# Substitutions in a nanobody designed against a MerR family regulator

A lone cysteine, the only one in the target sequence, sits on a helix at one edge of this site, which otherwise mixes acidic side chains with exposed leucines. The target is a MerR family transcriptional regulator from Microbacteriaceae, possibly a single domain of it, and the binder is a 125-residue nanobody. All structures and outcomes here were predicted by computer, and none was measured in an assay.

Target sequence: MTTLTPSQAAESLGVSAETLRYWERADILSPVGRDAGGRRVYTDGDLESIDVIKCLRETAMPIRTVREFVELARLGVGTELARLQMLRAHRERVLEDLRRQQDALEHIEHKIAHYEQITGWPR

Starting nanobody: QVQLQESGGGTVQPGGSLKLSCSAAPEIAIRIQIAGWFRQAPGQEREFVAGIYRFYSGTYYADSVKGRFTISRDNAMNAVYLQMNSVKAEDTAVYYCAARKSSSSRLRESNVDYWGQGTQVTVSS

Here is the predicted structure of the unmutated complex.
């Protein structure tokens, strides 16, 4: 069984050790084990959990929603439908954000075309 | 600067088998969340072949190799393998190992963080 120090876990997953401690305090990440000297150690299972949290956060999922999702995952069998429904709801938010970004892009393209006309610079 | 190193390339007859390996130094391997293979035949664009996740149960393949190629890895992502079975002439290409530091989306040429140098596979009778 391979364990990592906080700095090694942070390097592996691209999150700060400070963030990992915060997630633990906020009950987003389950408490991790400690070595004989009382220092945190991270197992492969911990790293997988951290990766799930990180990936959900990268989708702009609110931290409160990530906490709820992870709590349901800890409860295990019987929570799959609830977790699916949370992901579906978040998918709709991501799609809404995508539509807003597309509208913003159209606006910017219109502005670019305007200034290309008055400056004479090529598209 | 060698970040990923391929090996196992060579000449193989049609219908034969070949196993490619990709190794990563420990300081690179610790960061890898997805690894996989791309290939480039002469005169063609580089195309995705296969990918594997570090943590999740998941492998995925280009349609052209499904059922013939199998990707695998060791637990630490220090090594990634491509087992090529039932090879065809169109499998002739330079094969590149590729890896990502994020698991948020599948491997695409545009989102690769680490590339290997490539290893030649030639299928000839």
């Amino acid at each position: 069984m391979t364990t990592l120090t906080p700095s090694q876990a942070a390097e592996s997953l691209g999150v700060s050790a400070e963030t990992l401690r915060y997630w633990e305090r906020a009950d987003i990440l389950s408490p991790v084990g400690r070595d004989a000297g009382g220092r945190r150690v991270y197992t492969d299972g911990d790293l997988e959990s951290i990766d799930v949290i990180k990936c959900l956060r990268e989708t702009a999922m609110p931290i409160r929603t990530v906490r709820e999702f992870v709590e349901l995952a800890r409860l295990g069998v019987g929570t799959e439908l609830a977790r699916l429904q949370m992901l579906r709801a978040h998918r709709e938010r991501v799609l809404e954000d995508l539509r807003r970004q597309q509208d913003a892009l159209e606006h910017i393209e219109h502005k670019i075309a305007h200034y290309e006309q008055i400056t004479g610079w090529p598209r | 600067q060698v970040q990923l190193q391929e090996s196992g390339g060579g000449t193989v007859q049609p219908g034969g088998s070949l196993k490619l390996s990709c190794s990563a130094a420990p300081e690179i391997a610790i960061r890898i969340q997805i690894a996989g293979w791309f290939r480039q035949a002469p005169g063609q664009e580089r195309e995705f072949v296969a990918g594997i996740y570090r943590f999740y149960s998941g492998t995925y393949y280009a349609d052209s190799v499904k059922g013939r190629f199998t990707i695998s890895r060791d637990n630490a992502m220090n090594a990634v393998y491509l087992q090529m079975n039932s090879v065809k002439a169109e499998d002739t290409a330079v094969y590149y190992c590729a890896a990502r530091k994020s698991s948020s989306s599948r491997l695409r040429e545009s989102n690769v963080d680490y590339w290997g140098q490539g290893t030649q596979v030639t299928v000839s009778s």

Numbering runs sequentially along each chain, without an antibody scheme. In the starting model, CDR1 lay against the target's Gln8, Glu11 and Ser12, while CDR2 reached Ser12 and the helix bearing Leu47, Glu48, Asp51 and Val52. Ser103 of CDR3 hydrogen-bonded to the target's Asp51. Each variant was compared with its parent, the best design up to that point.

1. Q33P, in CDR1, was predicted to boost binding. The binder's Gln33 had hydrogen-bonded to the backbone of the target's Ser12, whereas proline packed against Leu13 and Asp51. The pose shifted: Ile30 and Arg54 gave up their hydrogen bonds to Ser12, and CDR1 gained packing on Leu4, Gln8 and Glu11. A compact, rigid ring probably suited the leucine surface and helped reseat the loop. This variant became the parent.

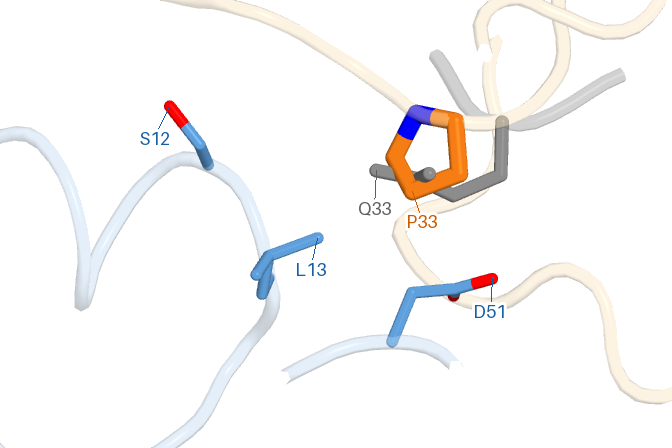
Q33P beside the target's Ser12, Leu13 and Asp51, with the old side chain in gray, the new one in orange and target residues in blue. Dashes in these pictures mark polar contacts in a single prediction; the description keeps to bonds found in a majority of the models.

2. F55L, in CDR2, was predicted to diminish binding sharply. The binder's Phe55 had rested on the target's Leu47, Glu48 and Asp51, and with leucine the complex could not be modelled with confidence. Both side chains are hydrophobic, so the ring's size and flat face probably mattered. The parent was kept.

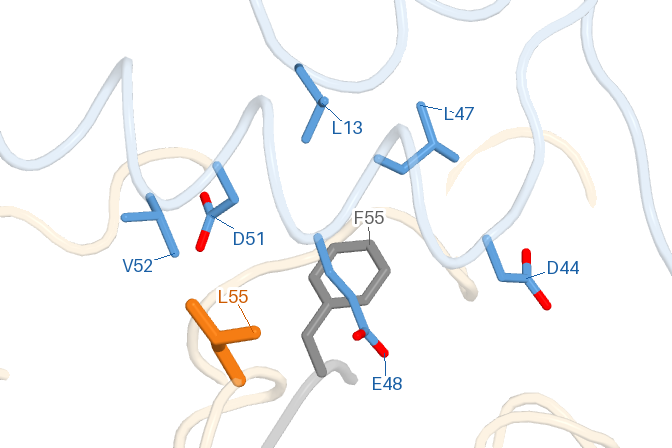
F55L with the target's Leu47, Glu48, Asp51 and neighbouring residues.

3. R54S+S102P was expected to be a much weaker binder and was dropped. In the parent, Arg54 of CDR2 formed a salt bridge with the target's Asp44, while Ser102 of CDR3 packed on Lys54 and hydrogen-bonded to Glu58. The variant had no reliable pose. The lost charge, the lost hydroxyl or proline's constraint on the backbone could each have been responsible.

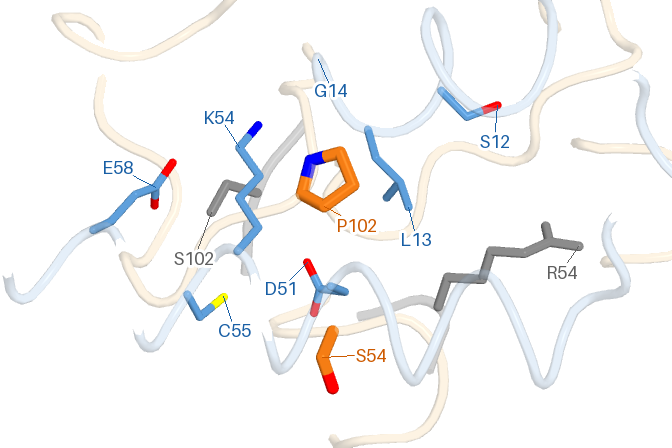
R54S+S102P laid onto the parent's pose, near the target's Asp51, Lys54, Cys55 and Glu58.

4. R31S+R100K was predicted to be harmful and was set aside. Arg31 of CDR1 had lain across the target's Leu4 and Leu47, made a backbone hydrogen bond to Ser12 and paired with Asp44. Serine only grazed that region, presumably lacking the reach and charge. In CDR3, Arg100 had brushed Glu58, and lysine held no lasting contact. Position 31 lost more, although the effects were not separated.

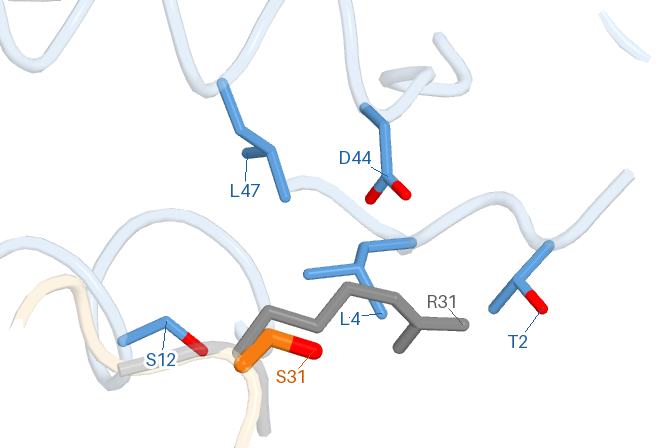
R31S with the target's Thr2, Leu4, Ser12, Asp44 and Leu47.

5. For P33I+R54F, the prediction was a large loss of binding, so the parent stood. No trustworthy pose emerged to replace the packing of Pro33 on the target's Leu13 and Asp51 or the salt bridge from Arg54 to Asp44. Isoleucine lacks proline's backbone constraint and phenylalanine cannot pair with a carboxylate, so either might have contributed.

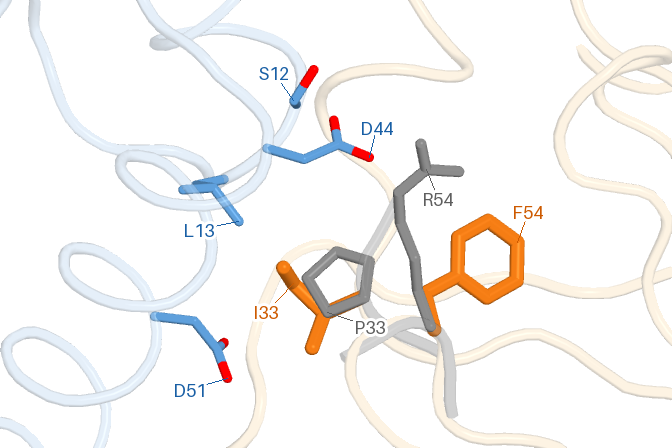
P33I+R54F laid onto the parent's pose, with the target's Ser12, Leu13, Asp44 and Asp51.

6. R31K+R54G was predicted to diminish binding and was not kept. Lys31 retained the salt bridge to the target's Asp44 and packed on Thr2 and Leu4, but lacked arginine's contacts with Leu47 and Ser12. Gly54 had no steady contact in place of its predecessor's salt bridge. Elsewhere, the binder's Ala29, Ile30 and Ser102 lost packing, while Ile28 and Lys101 made new contacts. Glycine may have loosened CDR2, but neither substitution was tested alone.

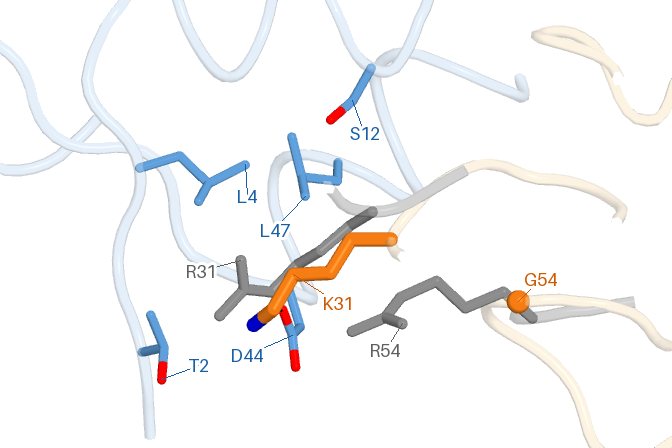
R31K+R54G with the target's Thr2, Leu4, Ser12, Asp44 and Leu47.

7. A29V+R31K, both in CDR1, was expected to be a stronger binder. Valine packed on the target's Gln8, as alanine had. Lys31 preserved arginine's contacts with Leu4, Leu47, Ser12 and Asp44 and added a hydrogen bond to the Thr2 backbone. Its hydrocarbon stem suited the leucines, and its amine suited the acid. The binder's Tyr114 gained a hydrogen bond to the Glu11 backbone, while Arg54 lost its salt bridge, which was apparently dispensable here. The pair was carried forward, with the credit undivided.

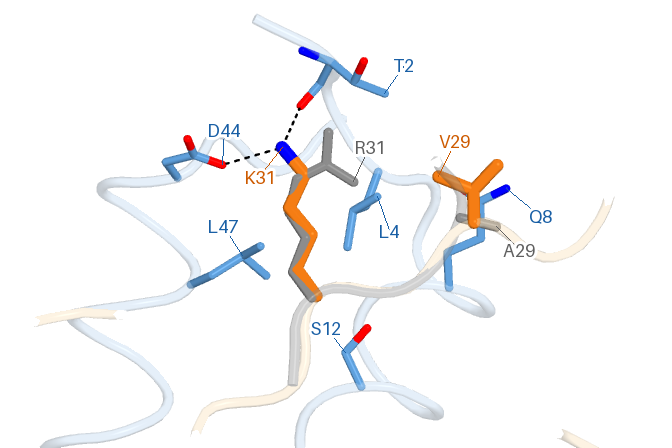
A29V+R31K with the target's Thr2, Leu4, Gln8, Ser12, Asp44 and Leu47.

8. I30L+K31N, again in CDR1, was predicted to be harmful. Ile30 had packed on the target's Glu11, but leucine did not hold on. Of lysine's contacts, the short, neutral asparagine kept only Leu4, and Val29 also left Gln8. The binder's Arg54 regained Asp44, which evidently did not make up for the losses along CDR1. The parent remained.

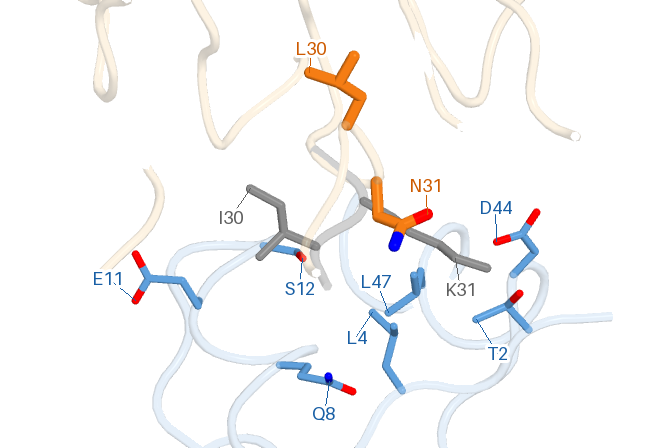
I30L+K31N near the target's Leu4, Gln8, Glu11, Asp44 and Leu47.

9. V29A+Y114G was predicted to weaken binding greatly and was discarded. Back as alanine, position 29 left the target's Gln8 and merely skimmed Leu4. Glycine in CDR3 removed tyrosine's hydrogen bonds to the Glu11 side chain and backbone, and the binder's Val2 also came away from Glu11. New hydrogen bonds from Lys101 did not compensate. Since earlier parents had tolerated Ala29, losing the tyrosine was the likelier cause.

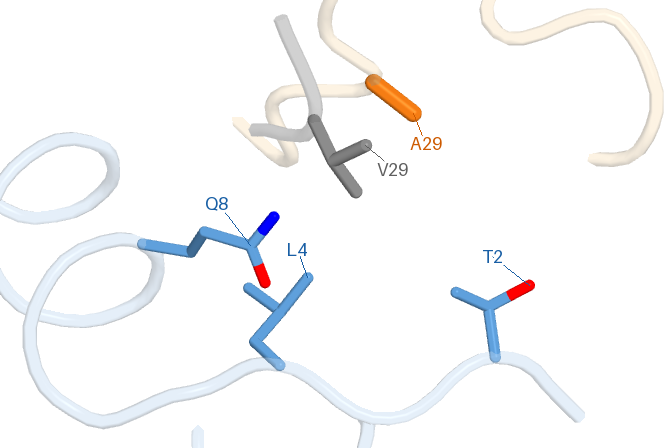
V29A with the target's Thr2, Leu4 and Gln8.

10. A far weaker binder was expected from K31Q+F55L, and the parent was retained. The variant gave no dependable pose. Glutamine could not reproduce the salt bridge from Lys31 to the target's Asp44, and leucine removed the ring lying on Leu47, Glu48 and Asp51. F55L alone had already done comparable predicted damage, so this variant said little about glutamine.

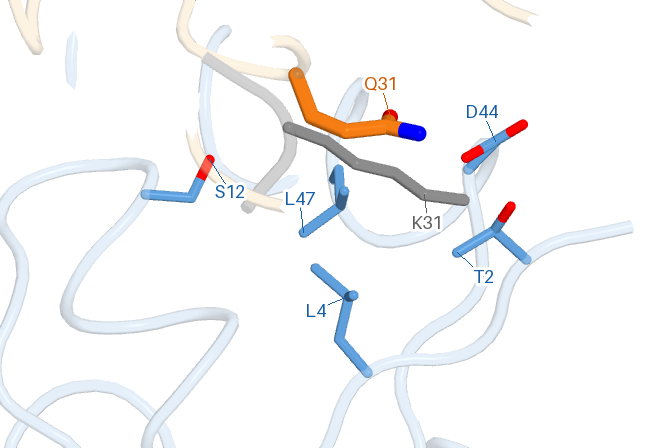
K31Q with the target's Thr2, Leu4, Ser12, Asp44 and Leu47.

11. K31Q+K101I was predicted to be very harmful and was not adopted. In CDR3, Lys101 had paired with the target's Glu11 and stretched across Ser12, Leu13 and Gly14, while Lys31 had paired with Asp44. With both replaced, the binder could not be placed confidently. Removing positive charge opposite an acidic surface was a plausible cause, though branched isoleucine may also have fitted poorly.

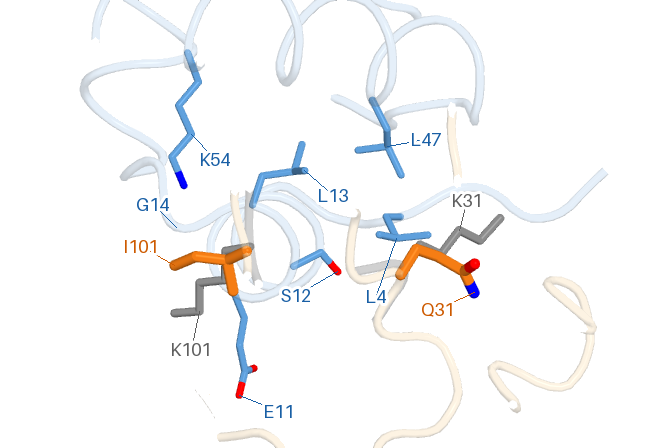
K31Q+K101I near the target's Leu4, Glu11, Ser12, Leu13, Gly14 and Leu47.

12. I32T+S104Y was predicted to be helpful and became the parent. In CDR1, Ile32 had scarcely reached the target's Ser12, whereas the smaller, polar threonine packed against it. In CDR3, Ser104 had packed on Cys55 and hydrogen-bonded to Glu58, and tyrosine packed on both. Lys101 lost its salt bridge and Ser102 lost its contacts with Lys54 and Glu58. Closer packing may have outweighed those losses, but either substitution could have supplied the gain.

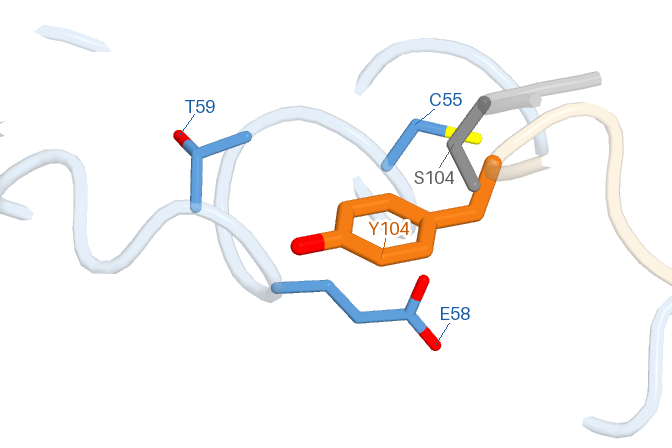
S104Y with the target's Cys55, Glu58 and Thr59.

13. I34V, in CDR1, was predicted to be harmless, with no clear benefit. Neither side chain made steady contact with the target, consistent with a conservative change outside the interface. The parent kept Ile34.

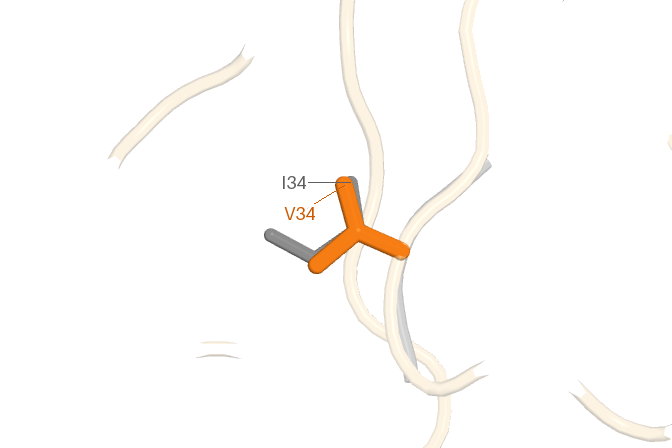
I34V, with no target residue close enough to be drawn.

14. Y56G+S110E was predicted to diminish binding severely and was dropped. Tyr56 of CDR2 had only lightly touched the target's Asp51 and Val52, and Ser110 of CDR3 had no steady contact, yet the variant had no credible pose. The contacts did not explain this. One possibility was that glycine made the loop carrying Phe55 too flexible.

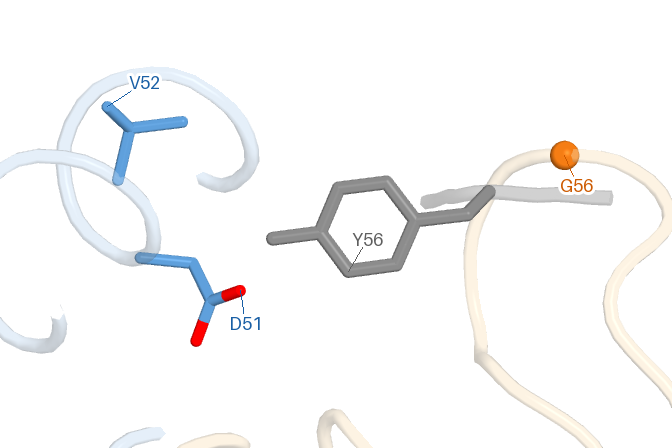
Y56G with the target's Asp51 and Val52.

15. K101R+S110E, both in CDR3, left predicted binding essentially unchanged, so the parent stayed. Arginine covered the target's Ser12, Leu13 and Gly14 as lysine had, and Glu110 remained off the interface, although Val29 lost its packing on Gln8. Either long, basic side chain seemed adequate at 101. Tolerance of Glu110 here pointed toward Y56G as the trouble in variant 14.

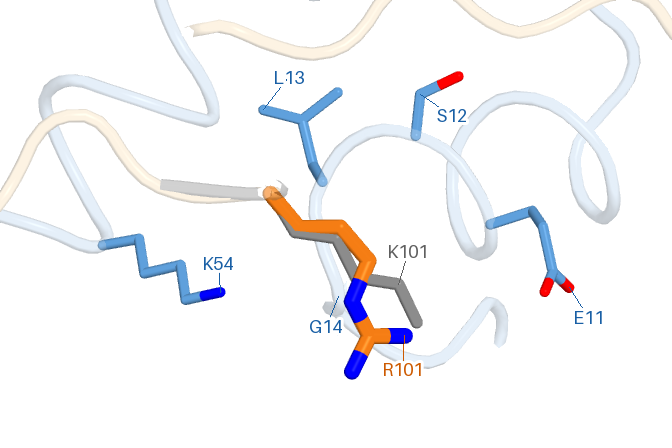
K101R with the target's Glu11, Ser12, Leu13, Gly14 and Lys54.

16. Y56V, in CDR2, was expected to bind about as well as the parent, which was kept. Valine lost tyrosine's faint contact with the target's Asp51 and Val52, and the binder's Phe55 no longer packed on Asp51. The ring at 56 thus seemed unnecessary, which fitted the idea that glycine had disturbed the loop's shape.

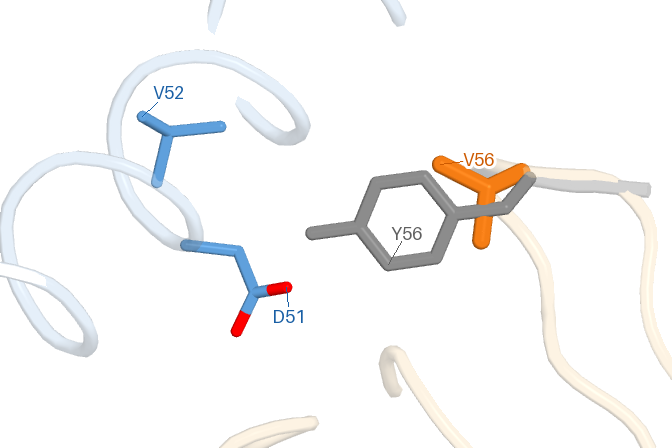
Y56V with the target's Asp51 and Val52.

The best design overall was variant 12, carrying A29V+R31K+I32T+Q33P+S104Y. It was predicted to bind far better than the starting nanobody, although its modelled interface was only moderately confident.

Final nanobody: QVQLQESGGGTVQPGGSLKLSCSAAPEIVIKTPIAGWFRQAPGQEREFVAGIYRFYSGTYYADSVKGRFTISRDNAMNAVYLQMNSVKAEDTAVYYCAARKSSYSRLRESNVDYWGQGTQVTVSS

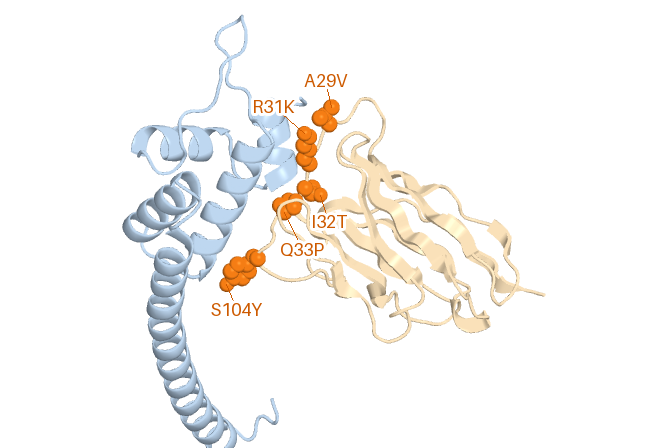
The whole final complex, with the target in pale blue, the binder in pale orange and side chains that differ from the start as orange spheres.

Against this target, the predictions favored a close-fitting CDR1, with proline at 33 on the target's Leu13 and Asp51 and a long, basic residue at 31 crossing Leu4 and Leu47 to Asp44. Val29, Ile30 and Thr32 completed that surface against Gln8, Glu11 and Ser12. In CDR2, they favored phenylalanine at 55 over Leu47, Glu48 and Asp51. In CDR3, the preferred arrangement had lysine or arginine at 101 along Ser12 to Gly14, Ser103 hydrogen-bonding to Asp51, Tyr104 on Cys55 and Glu58, and Tyr114 hydrogen-bonding to Glu11. Positions 34 and 56 tolerated valine, and 110 tolerated glutamate.

The clearest substitution to avoid was leucine at 55. On evidence from paired substitutions only, the predictions also disfavored neutral residues at 31, isoleucine at 33 or 101, proline at 102, glycine at 56 or 114, and the replacements tried for Arg54.